Client: The target is a Dabb family protein from a Cyclobacteriaceae bacterium: MITHIVFFNIKPELNKEEVLNSLKKRLLNLNHSIKELKHLEFGINFNSSPASYDAALYSTFDSKKDLETYQNHPEHIEAKEYIADVTTTRAVVDYEI

The starting antibody Fv is: VH: QVQLQQPGADLVRPGVSVKLSCKASGYTFTDYVMNWVKQRPGQGLEWIGMIDDGLRVKRLSQKFKDKATLTVDKSSSTAYMQLSSPTSEDSAVYYCARSLFLRLRKEYWGQGTLVTVSA VL: DIVLTQSPASLTVSLGQRATISCRASKSVIFEGNVYLEWYQQKPGQPPKLLIYRASNLASGIPARFSGSGSRTDFTLTINPVEADDVATYYCQQRSKKVRTFGGGTKLEIK

Structure prediction before any mutation:
Amino acid sequence: MITHIVFFNIKPELNKEEVLNSLKKRLLNLNHSIKELKHLEFGINFNSSPASYDAALYSTFDSKKDLETYQNHPEHIEAKEYIADVTTTRAVVDYEI
Amino acid sequence: QVQLQQPGADLVRPGVSVKLSCKASGYTFTDYVMNWVKQRPGQGLEWIGMIDDGLRVKRLSQKFKDKATLTVDKSSSTAYMQLSSPTSEDSAVYYCARSLFLRLRKEYWGQGTLVTVSA
Amino acid sequence: DIVLTQSPASLTVSLGQRATISCRASKSVIFEGNVYLEWYQQKPGQPPKLLIYRASNLASGIPARFSGSGSRTDFTLTINPVEADDVATYYCQQRSKKVRTFGGGTKLEIK
């Protein structure tokens, strides 16, 4: 099982709560259109500390090939470009269990 | 039940700015993108731009950056496009169209507003 | 800006025949390995309706007699067989960057 985790921050000039809630709804909708995506969670951080990110995407795949297919999927690419318009920083961790 | 309501026509004098409306119903307004498209009589389609109030994203084509201003009123679920300094070149049908992201997939279109700029 | 050139501007066919409409882009419409070209149908007095997305994928509720093909800069919409309900103007659209553009349109008529 492959786990793909993305942390990101919302641009400071935006209404963080409104943007994150809308983004969550739209990203969870992608779960139904990409078969390689086995599970998707969108977590909004309830804490704020110097080390905190605003939100996390947690996703799982059956294989590294499925992760690659997901990353190259047209729906994912469009969402990624769109998310970049509202975020400042990202961090990614990929691991296998 | 998704509907986009646009006025059928608007008669405009040259140079007098006009604000076109697109009232949305049947969905959560801030979860979707609103696009605007121009079509001059007997001519093709031109994408003006889009506004996504929920994600605070706005994009305009280069041709329309000094002509069109996109805004929303989320309390009334209404999108607006303002045409500044209208000329005869701005006489057209203007459509609003809802999409989830940048693509116009699973989209709903308004019936269009015919803008006539007369001297 | 990517210019989309459609040909022919007008096409007249008989019922049951094949109609072929071309769209040529001034630059590639491929972005990160995916083609971003759509086809729309517009009947008189109506807003446009999506037929084909990403060059070759049939939109929901669209009959299989519509099909799309092509790559990079050269794209084709095919209607086979043509039915009376297909009298309309057809537009290609691209979205290889954050801005969209449409082709000039092709008007389809029946003899």
């Amino acid at each position: 099982m492959i786990t793909h985790i993305v942390f990101f921050n919302i641009k400071p000039e935006l209404n963080k709560e409104e943007v994150l809630n809308s983004l969550k709804k739209r990203l969870l909708n992608l779960n139904h259109s990409i078969k390689e995506l086995k599970h998707l969670e969108f977590g909004i951080n309830f804490n704020s500390s110097p080390a905190s990110y605003d939100a996390a995407l947690y996703s799982t795949f059956d294989s590294k090939k499925d992760l690659e297919t997901y990353q190259n999927h047209p729906e994912h690419i469009e969402a990624k470009e769109y998310i970049a318009d509202v975020t400042t920083t990202r961090a990614v961790v990929d691991y296998e269990i | 039940q998704v509907q986009l309501q646009q006025p059928g026509a608007d008669l405009v004098r040259p140079g007098v700015s006009v604000k076109l409306s697109c009232k949305a119903s049947g969905y959560t307004f801030t979860d979707y993108v609103m696009n605007w498209v121009k079509q001059r009589p007997g001519q093709g389609l031109e994408w003006i731009g889009m506004i996504d109030d929920g994600l605070r994203v706005k994009r305009l084509s280069q041709k329309f950056k000094d002509k069109a201003t996109l805004t929303v009123d989320k309390s009334s679920s209404t999108a607006y496009m303002q045409l500044s300094s209208p000329t005869s070149e701005d006489s057209a049908v203007y459509y609003c169209a809802r999409s989830l992201f940048l693509r116009l997939r699973k989209e709903y279109w308004g019936q269009g507003t015919l803008v006539t700029v007369s001297a | 800006d990517i210019v989309l050139t459609q040909s022919p501007a007008s096409l007249t066919v008989s019922l049951g025949q094949r109609a072929t409409i071309s769209c040529r882009a001034s630059k590639s419409v491929i972005f990160e390995g995916n083609v971003y070209l759509e086809w729309y149908q517009q009947k008189p007095g109506q807003p446009p309706k999506l037929l084909i997305y990403r060059a070759s994928n049939l939109a929901s509720g669209i009959p299989a007699r519509f099909s799309g093909s092509g790559s990079r800069t050269d794209f084709t919409l095919t209607i086979n067989p043509v039915e009376a309900d297909d009298v309309a103007t057809y537009y290609c659209q691209q979205r290889s960057k954050k801005v969209r553009t449409f082709g000039g349109g092709t008007k389809l008529e029946i003899k």

Consultant: All structures and binding effects here are computed estimates that have not been tested by experiment.

Client: I only have budget for designs that improve binding. Does H:G54D with H:L102M qualify? I number each chain sequentially, using H: for heavy, L: for light and no prefix for the target.

Consultant: It doesn't; predicted binding goes down. In the starting design, H:G54 grazes E18, V19, S22 and R26, while H:L102 rests against E78. The variant has no reliable pose, so contacts can't show which substitution hurts. The start remains the incumbent.

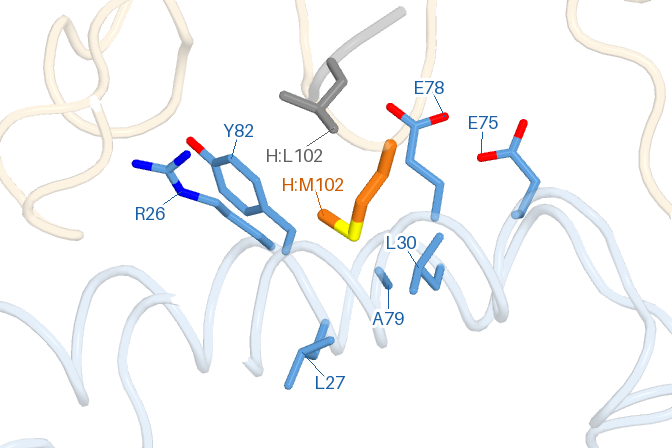
H:L102M is overlaid on the earlier pose near E75, E78 and A79, with the old side chain gray, the new one orange and target residues blue. Here and below, any dashes link polar atoms that lie close in one sampled model; some don't hold up in repeat predictions, and the text doesn't count them.

Client: Relative to the incumbent, is H:L55I with L:E32D a tighter or a looser binder?

Consultant: Looser, by prediction. H:L55 nestles among S22, L23, R26 and Y82, and L:E32 touches I77 and forms a salt bridge with K80. The new contacts are uncertain, but moving a branch point or shortening an acid could spoil either fit.

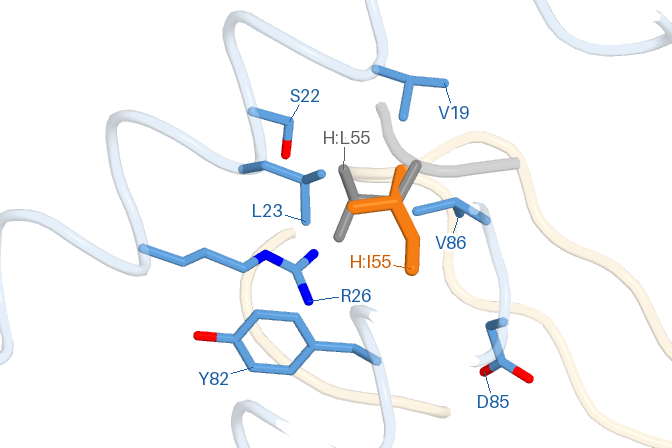
H:L55I is shown with target residues S22, L23, R26 and Y82.

Client: Rate H:D52I with H:L102S as a modification to binding.

Consultant: Harmful, the predictions say. H:D52 pairs with the charge of R26 and both touches and hydrogen-bonds to Y82. Isoleucine can make neither polar interaction, and serine offers E78 less surface than leucine. Either loss might matter, though no dependable pose emerges.

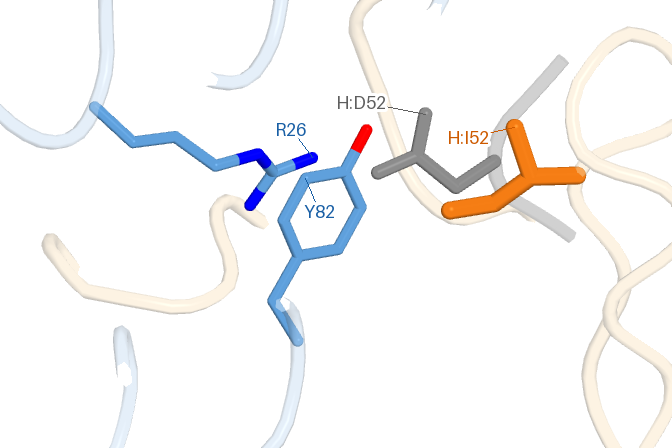
H:D52I appears beside target residues R26 and Y82.

Client: Is H:V33R with L:Y36F an improvement over the incumbent?

Consultant: Yes, a large predicted improvement, and it becomes the incumbent. In CDR-H1, H:R33 keeps valine's contact with Y82 and adds a salt bridge to D85, despite lying near the positive R26. In CDR-L1, the tyrosine only brushes P74 and I77, whereas L:F36 lies against I77 and E81.

Elsewhere, H:G54 gains a backbone hydrogen bond to S22 and H:L55 reaches V86, while H:M50 loses Y82, H:K74 loses E18 and H:F101 loses R26. Both the new charge pair and the closer packing plausibly help.

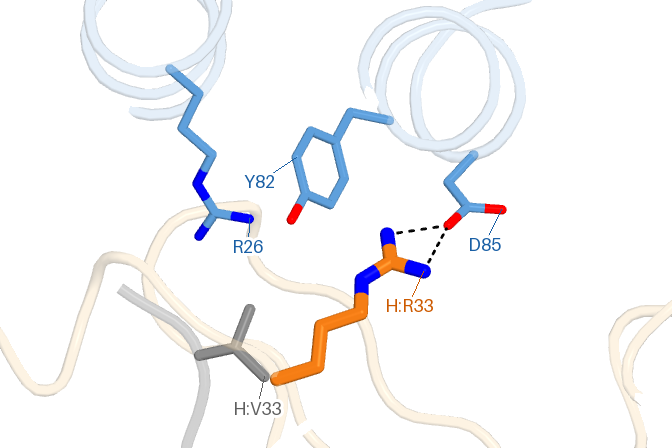
H:V33R is drawn with target residues R26, Y82 and D85.

Client: Does H:L55T with L:R95K qualify for my budget?

Consultant: It doesn't; predicted binding falls sharply. The incumbent's H:L55 sits against a largely hydrophobic patch that includes L23, Y82 and V86, and L:R95 in CDR-L3 pairs with E81. The variant can't be placed reliably. Threonine may be too small and polar, and lysine may not reproduce arginine's geometry.

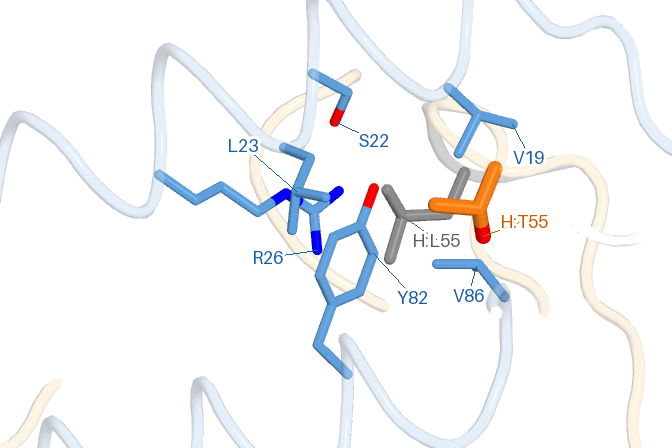
H:L55T is shown among target residues L23, R26, Y82 and V86.

Client: Is H:Y32R with H:R59G tighter or looser than the incumbent?

Consultant: Looser, as modelled. H:Y32 only skims R26, and arginine there finds no lasting partner. Glycine removes the salt bridge from H:R59 in CDR-H2 to D85, and H:D31 loses its bridge to K25. New light-chain contacts with K80 and E78 apparently don't compensate.

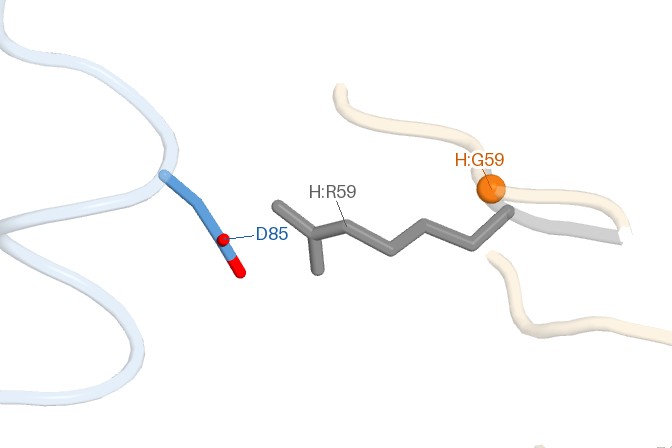
H:R59G appears with target residue D85.

Client: How do you rate H:R33L with H:L55A?

Consultant: Very harmful to predicted binding. Leucine can't replace the salt bridge from H:R33 to D85, and alanine has little bulk to cover the patch under H:L55. With no trustworthy pose, both explanations are inferences.

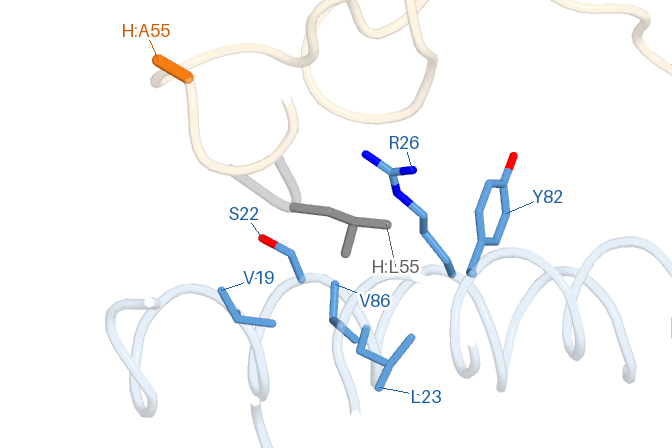
H:L55A is overlaid on the earlier pose near target residues L23, Y82 and V86.

Client: Does H:T30V with L:F36D improve on the incumbent?

Consultant: No, it's predicted to be on par, so the incumbent stays. H:T30 hydrogen-bonds to R26 through its backbone, and valine does likewise. L:D36 gives up the ring's contacts with I77 and E81 and puts a negative charge near E81, while the H:G54 bond to S22 disappears. The contacts don't explain why this costs so little, but the ring seems dispensable.

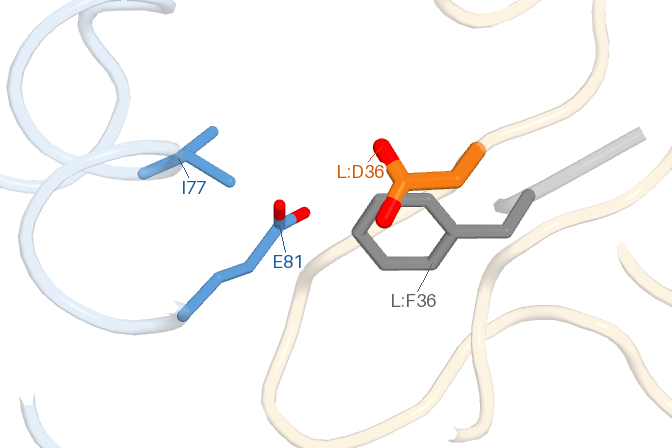
L:F36D is drawn beside target residues I77 and E81.

Client: Does H:R33N with H:G54D earn a place in my budget?

Consultant: It doesn't; computed binding drops. H:N33 has no stable contact where arginine engages Y82 and D85. H:D54 keeps the backbone bond to S22 and adds another hydrogen bond to it, and L:E32 gains a backbone bond to K80. Losing the arginine probably outweighs these gains, although the aspartate may carry its own cost.

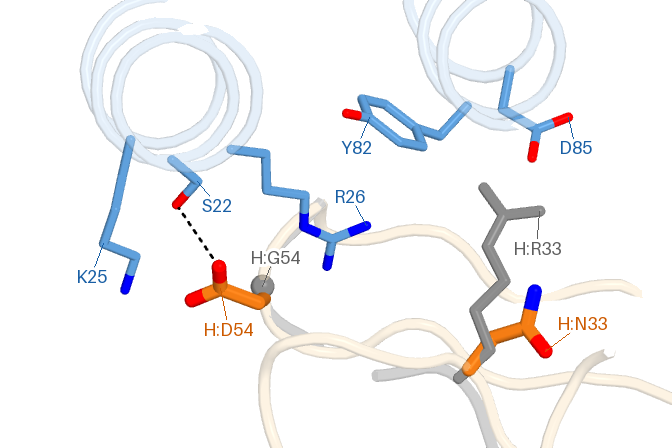
H:G54D and H:R33N are shown with target residues S22, R26, Y82 and D85.

Client: Is H:F101I with L:F31K a tighter or a looser binder?

Consultant: Tighter, by prediction, making it the new incumbent. By this stage H:F101 in CDR-H3 has no persistent contact, and isoleucine just grazes Y82. L:F31 only brushes A84, whereas lysine forms a salt bridge with E81. Matching that acidic helix is a plausible reason, but neither substitution is tried alone.

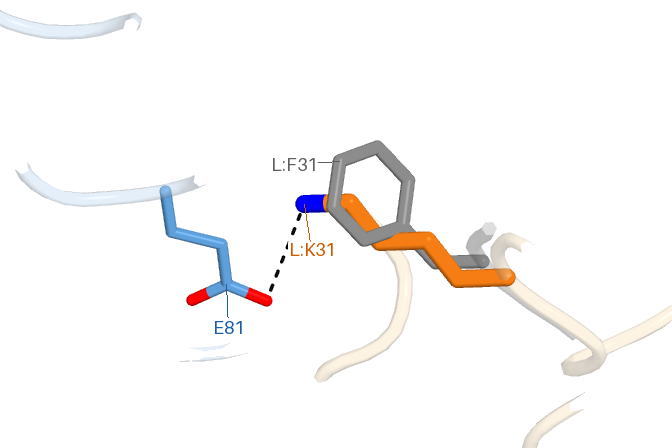
L:F31K is shown near target residue E81, with the old binder overlaid on the new pose.

Client: Rate H:D31A with L:R54W.

Consultant: Harmful, most likely, going by the predictions. Alanine keeps the backbone bond to R26 but loses aspartate's packing and salt bridge with K25. Tryptophan rests on P74 just as L:R54 does, so the missing charge pair is the likelier cause.

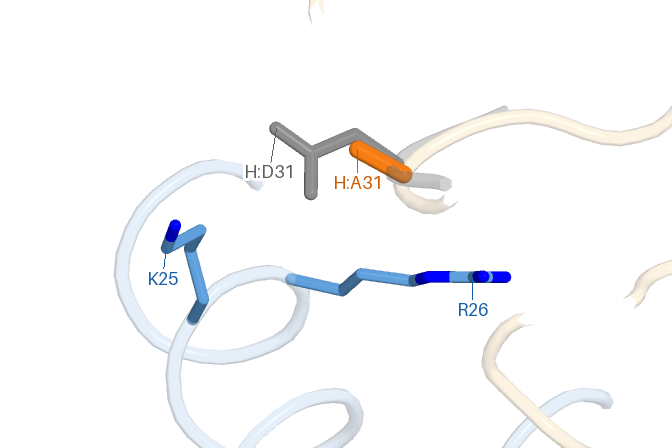
H:D31A appears with target residues K25 and R26.

Client: Is H:L55Y with H:I101F an improvement?

Consultant: No, it's a large predicted step backward. No reliable pose shows what replaces leucine's packing or isoleucine's light touch on Y82. Phenylalanine at H:101 is compatible with earlier poses, so I suspect tyrosine is too bulky or polar for the H:L55 patch, though the reversion may contribute.

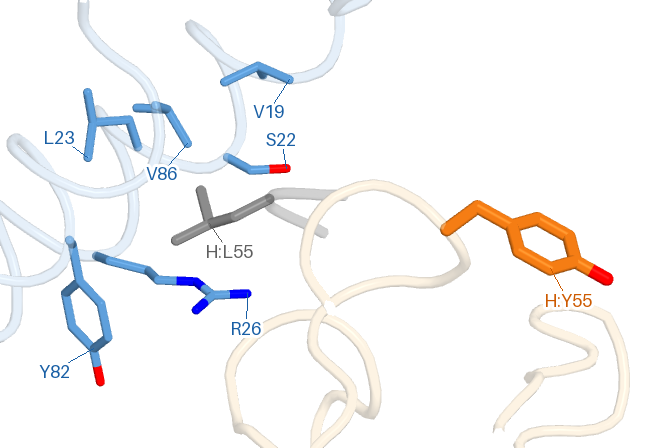
H:L55Y is overlaid on the earlier pose among target residues S22, L23, Y82 and V86.

Client: Does H:R33K with H:L55F qualify for funding?

Consultant: It doesn't; expected binding goes far down. Lysine keeps the charge yet loses Y82 and D85, merely skimming E81. Phenylalanine retains leucine's partners and adds V19, while H:D31 loses its backbone bond to R26. Arginine's reach may matter, or the larger ring may shift the fit despite touching more.

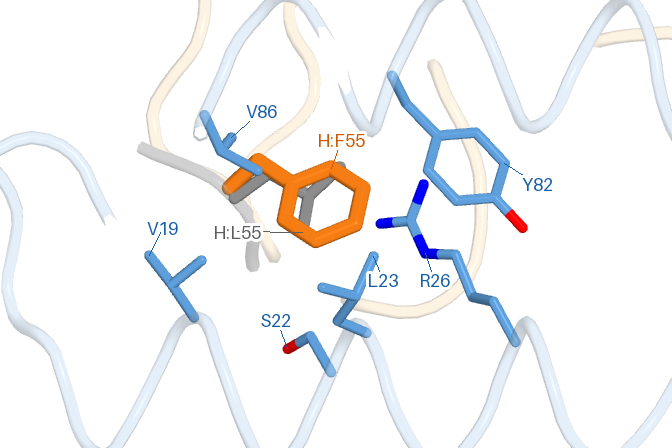
H:L55F is drawn with target residues V19, L23, R26, Y82 and V86.

Client: Against the incumbent, is H:K106L with L:E32G tighter or looser?

Consultant: Much tighter, as modelled, and it takes over as incumbent. Neither lysine nor leucine at H:106 in CDR-H3 holds a target contact. L:G32 gives up the K80 salt bridge and the packing on I77, only grazing N72 and I77.

The gains lie elsewhere: H:R56 meets V19, and H:I101 rests against R26 and makes a backbone hydrogen bond to Y82, although H:L102 leaves P74. The loops may settle differently, but contacts at the substituted positions don't explain the result.

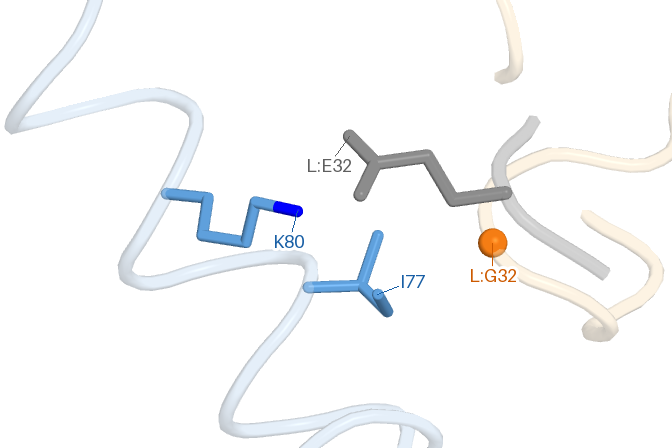
L:E32G is shown beside target residues I77 and K80.

Client: How would you rate H:Y32F with L:R54Y?

Consultant: Neutral, most likely; predicted binding is about level, and the incumbent stays. Either ring at H:32 just brushes R26. L:Y54 in CDR-L2 keeps the P74 contact and adds a hydrogen bond to E78, while H:L102 loses E75, so the changes may cancel.

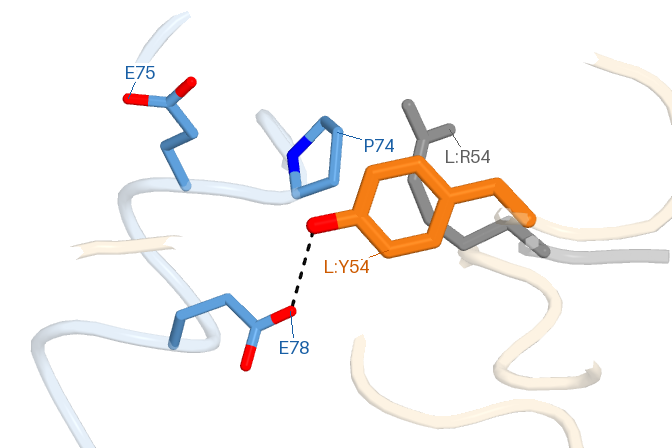
L:R54Y appears with target residues P74, E75 and E78.

Client: Which design is best overall?

Consultant: The one carrying H:V33R, H:F101I, H:K106L, L:F31K, L:E32G and L:Y36F. It is predicted to bind far better than the start, with a confidently modelled interface: VH: QVQLQQPGADLVRPGVSVKLSCKASGYTFTDYRMNWVKQRPGQGLEWIGMIDDGLRVKRLSQKFKDKATLTVDKSSSTAYMQLSSPTSEDSAVYYCARSLILRLRLEYWGQGTLVTVSA VL: DIVLTQSPASLTVSLGQRATISCRASKSVIKGGNVFLEWYQQKPGQPPKLLIYRASNLASGIPARFSGSGSRTDFTLTINPVEADDVATYYCQQRSKKVRTFGGGTKLEIK

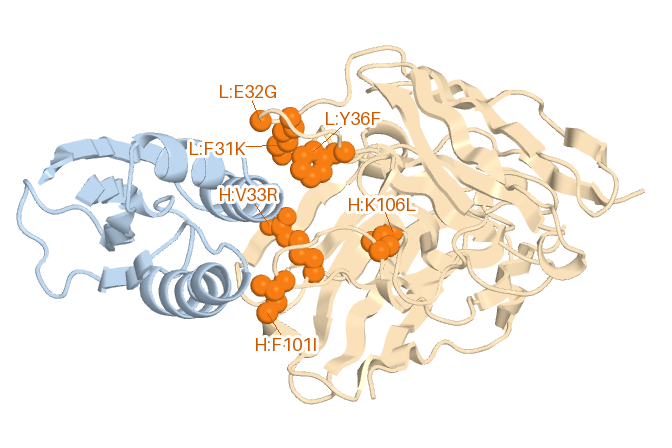
The whole final complex shows the target in pale blue and the binder in pale orange, with side chains that differ from the start as orange spheres.

Client: What does this target want from a binder?

Consultant: The predictions favor positive side chains along its acidic helix: H:R33, H:R59 and L:K98 at D85; H:R33, L:K31 and L:R100 at E81; and L:R95 at E78. The basic K25 and R26 suit the acids H:D31 and H:D52. For packing, they favor leucine at H:55 against L23, Y82 and V86, with aliphatic H:I101, H:L102 and H:L104 spanning the helices. Glycine serves at L:32, alongside H:L106, without any bridge to K80.

They argue against replacing H:L55 or H:R33, even conservatively, against removing the charges at H:31, H:52 or H:59, and against aspartate at H:54. Because the substitutions come in pairs, each of these single-position preferences remains an inference.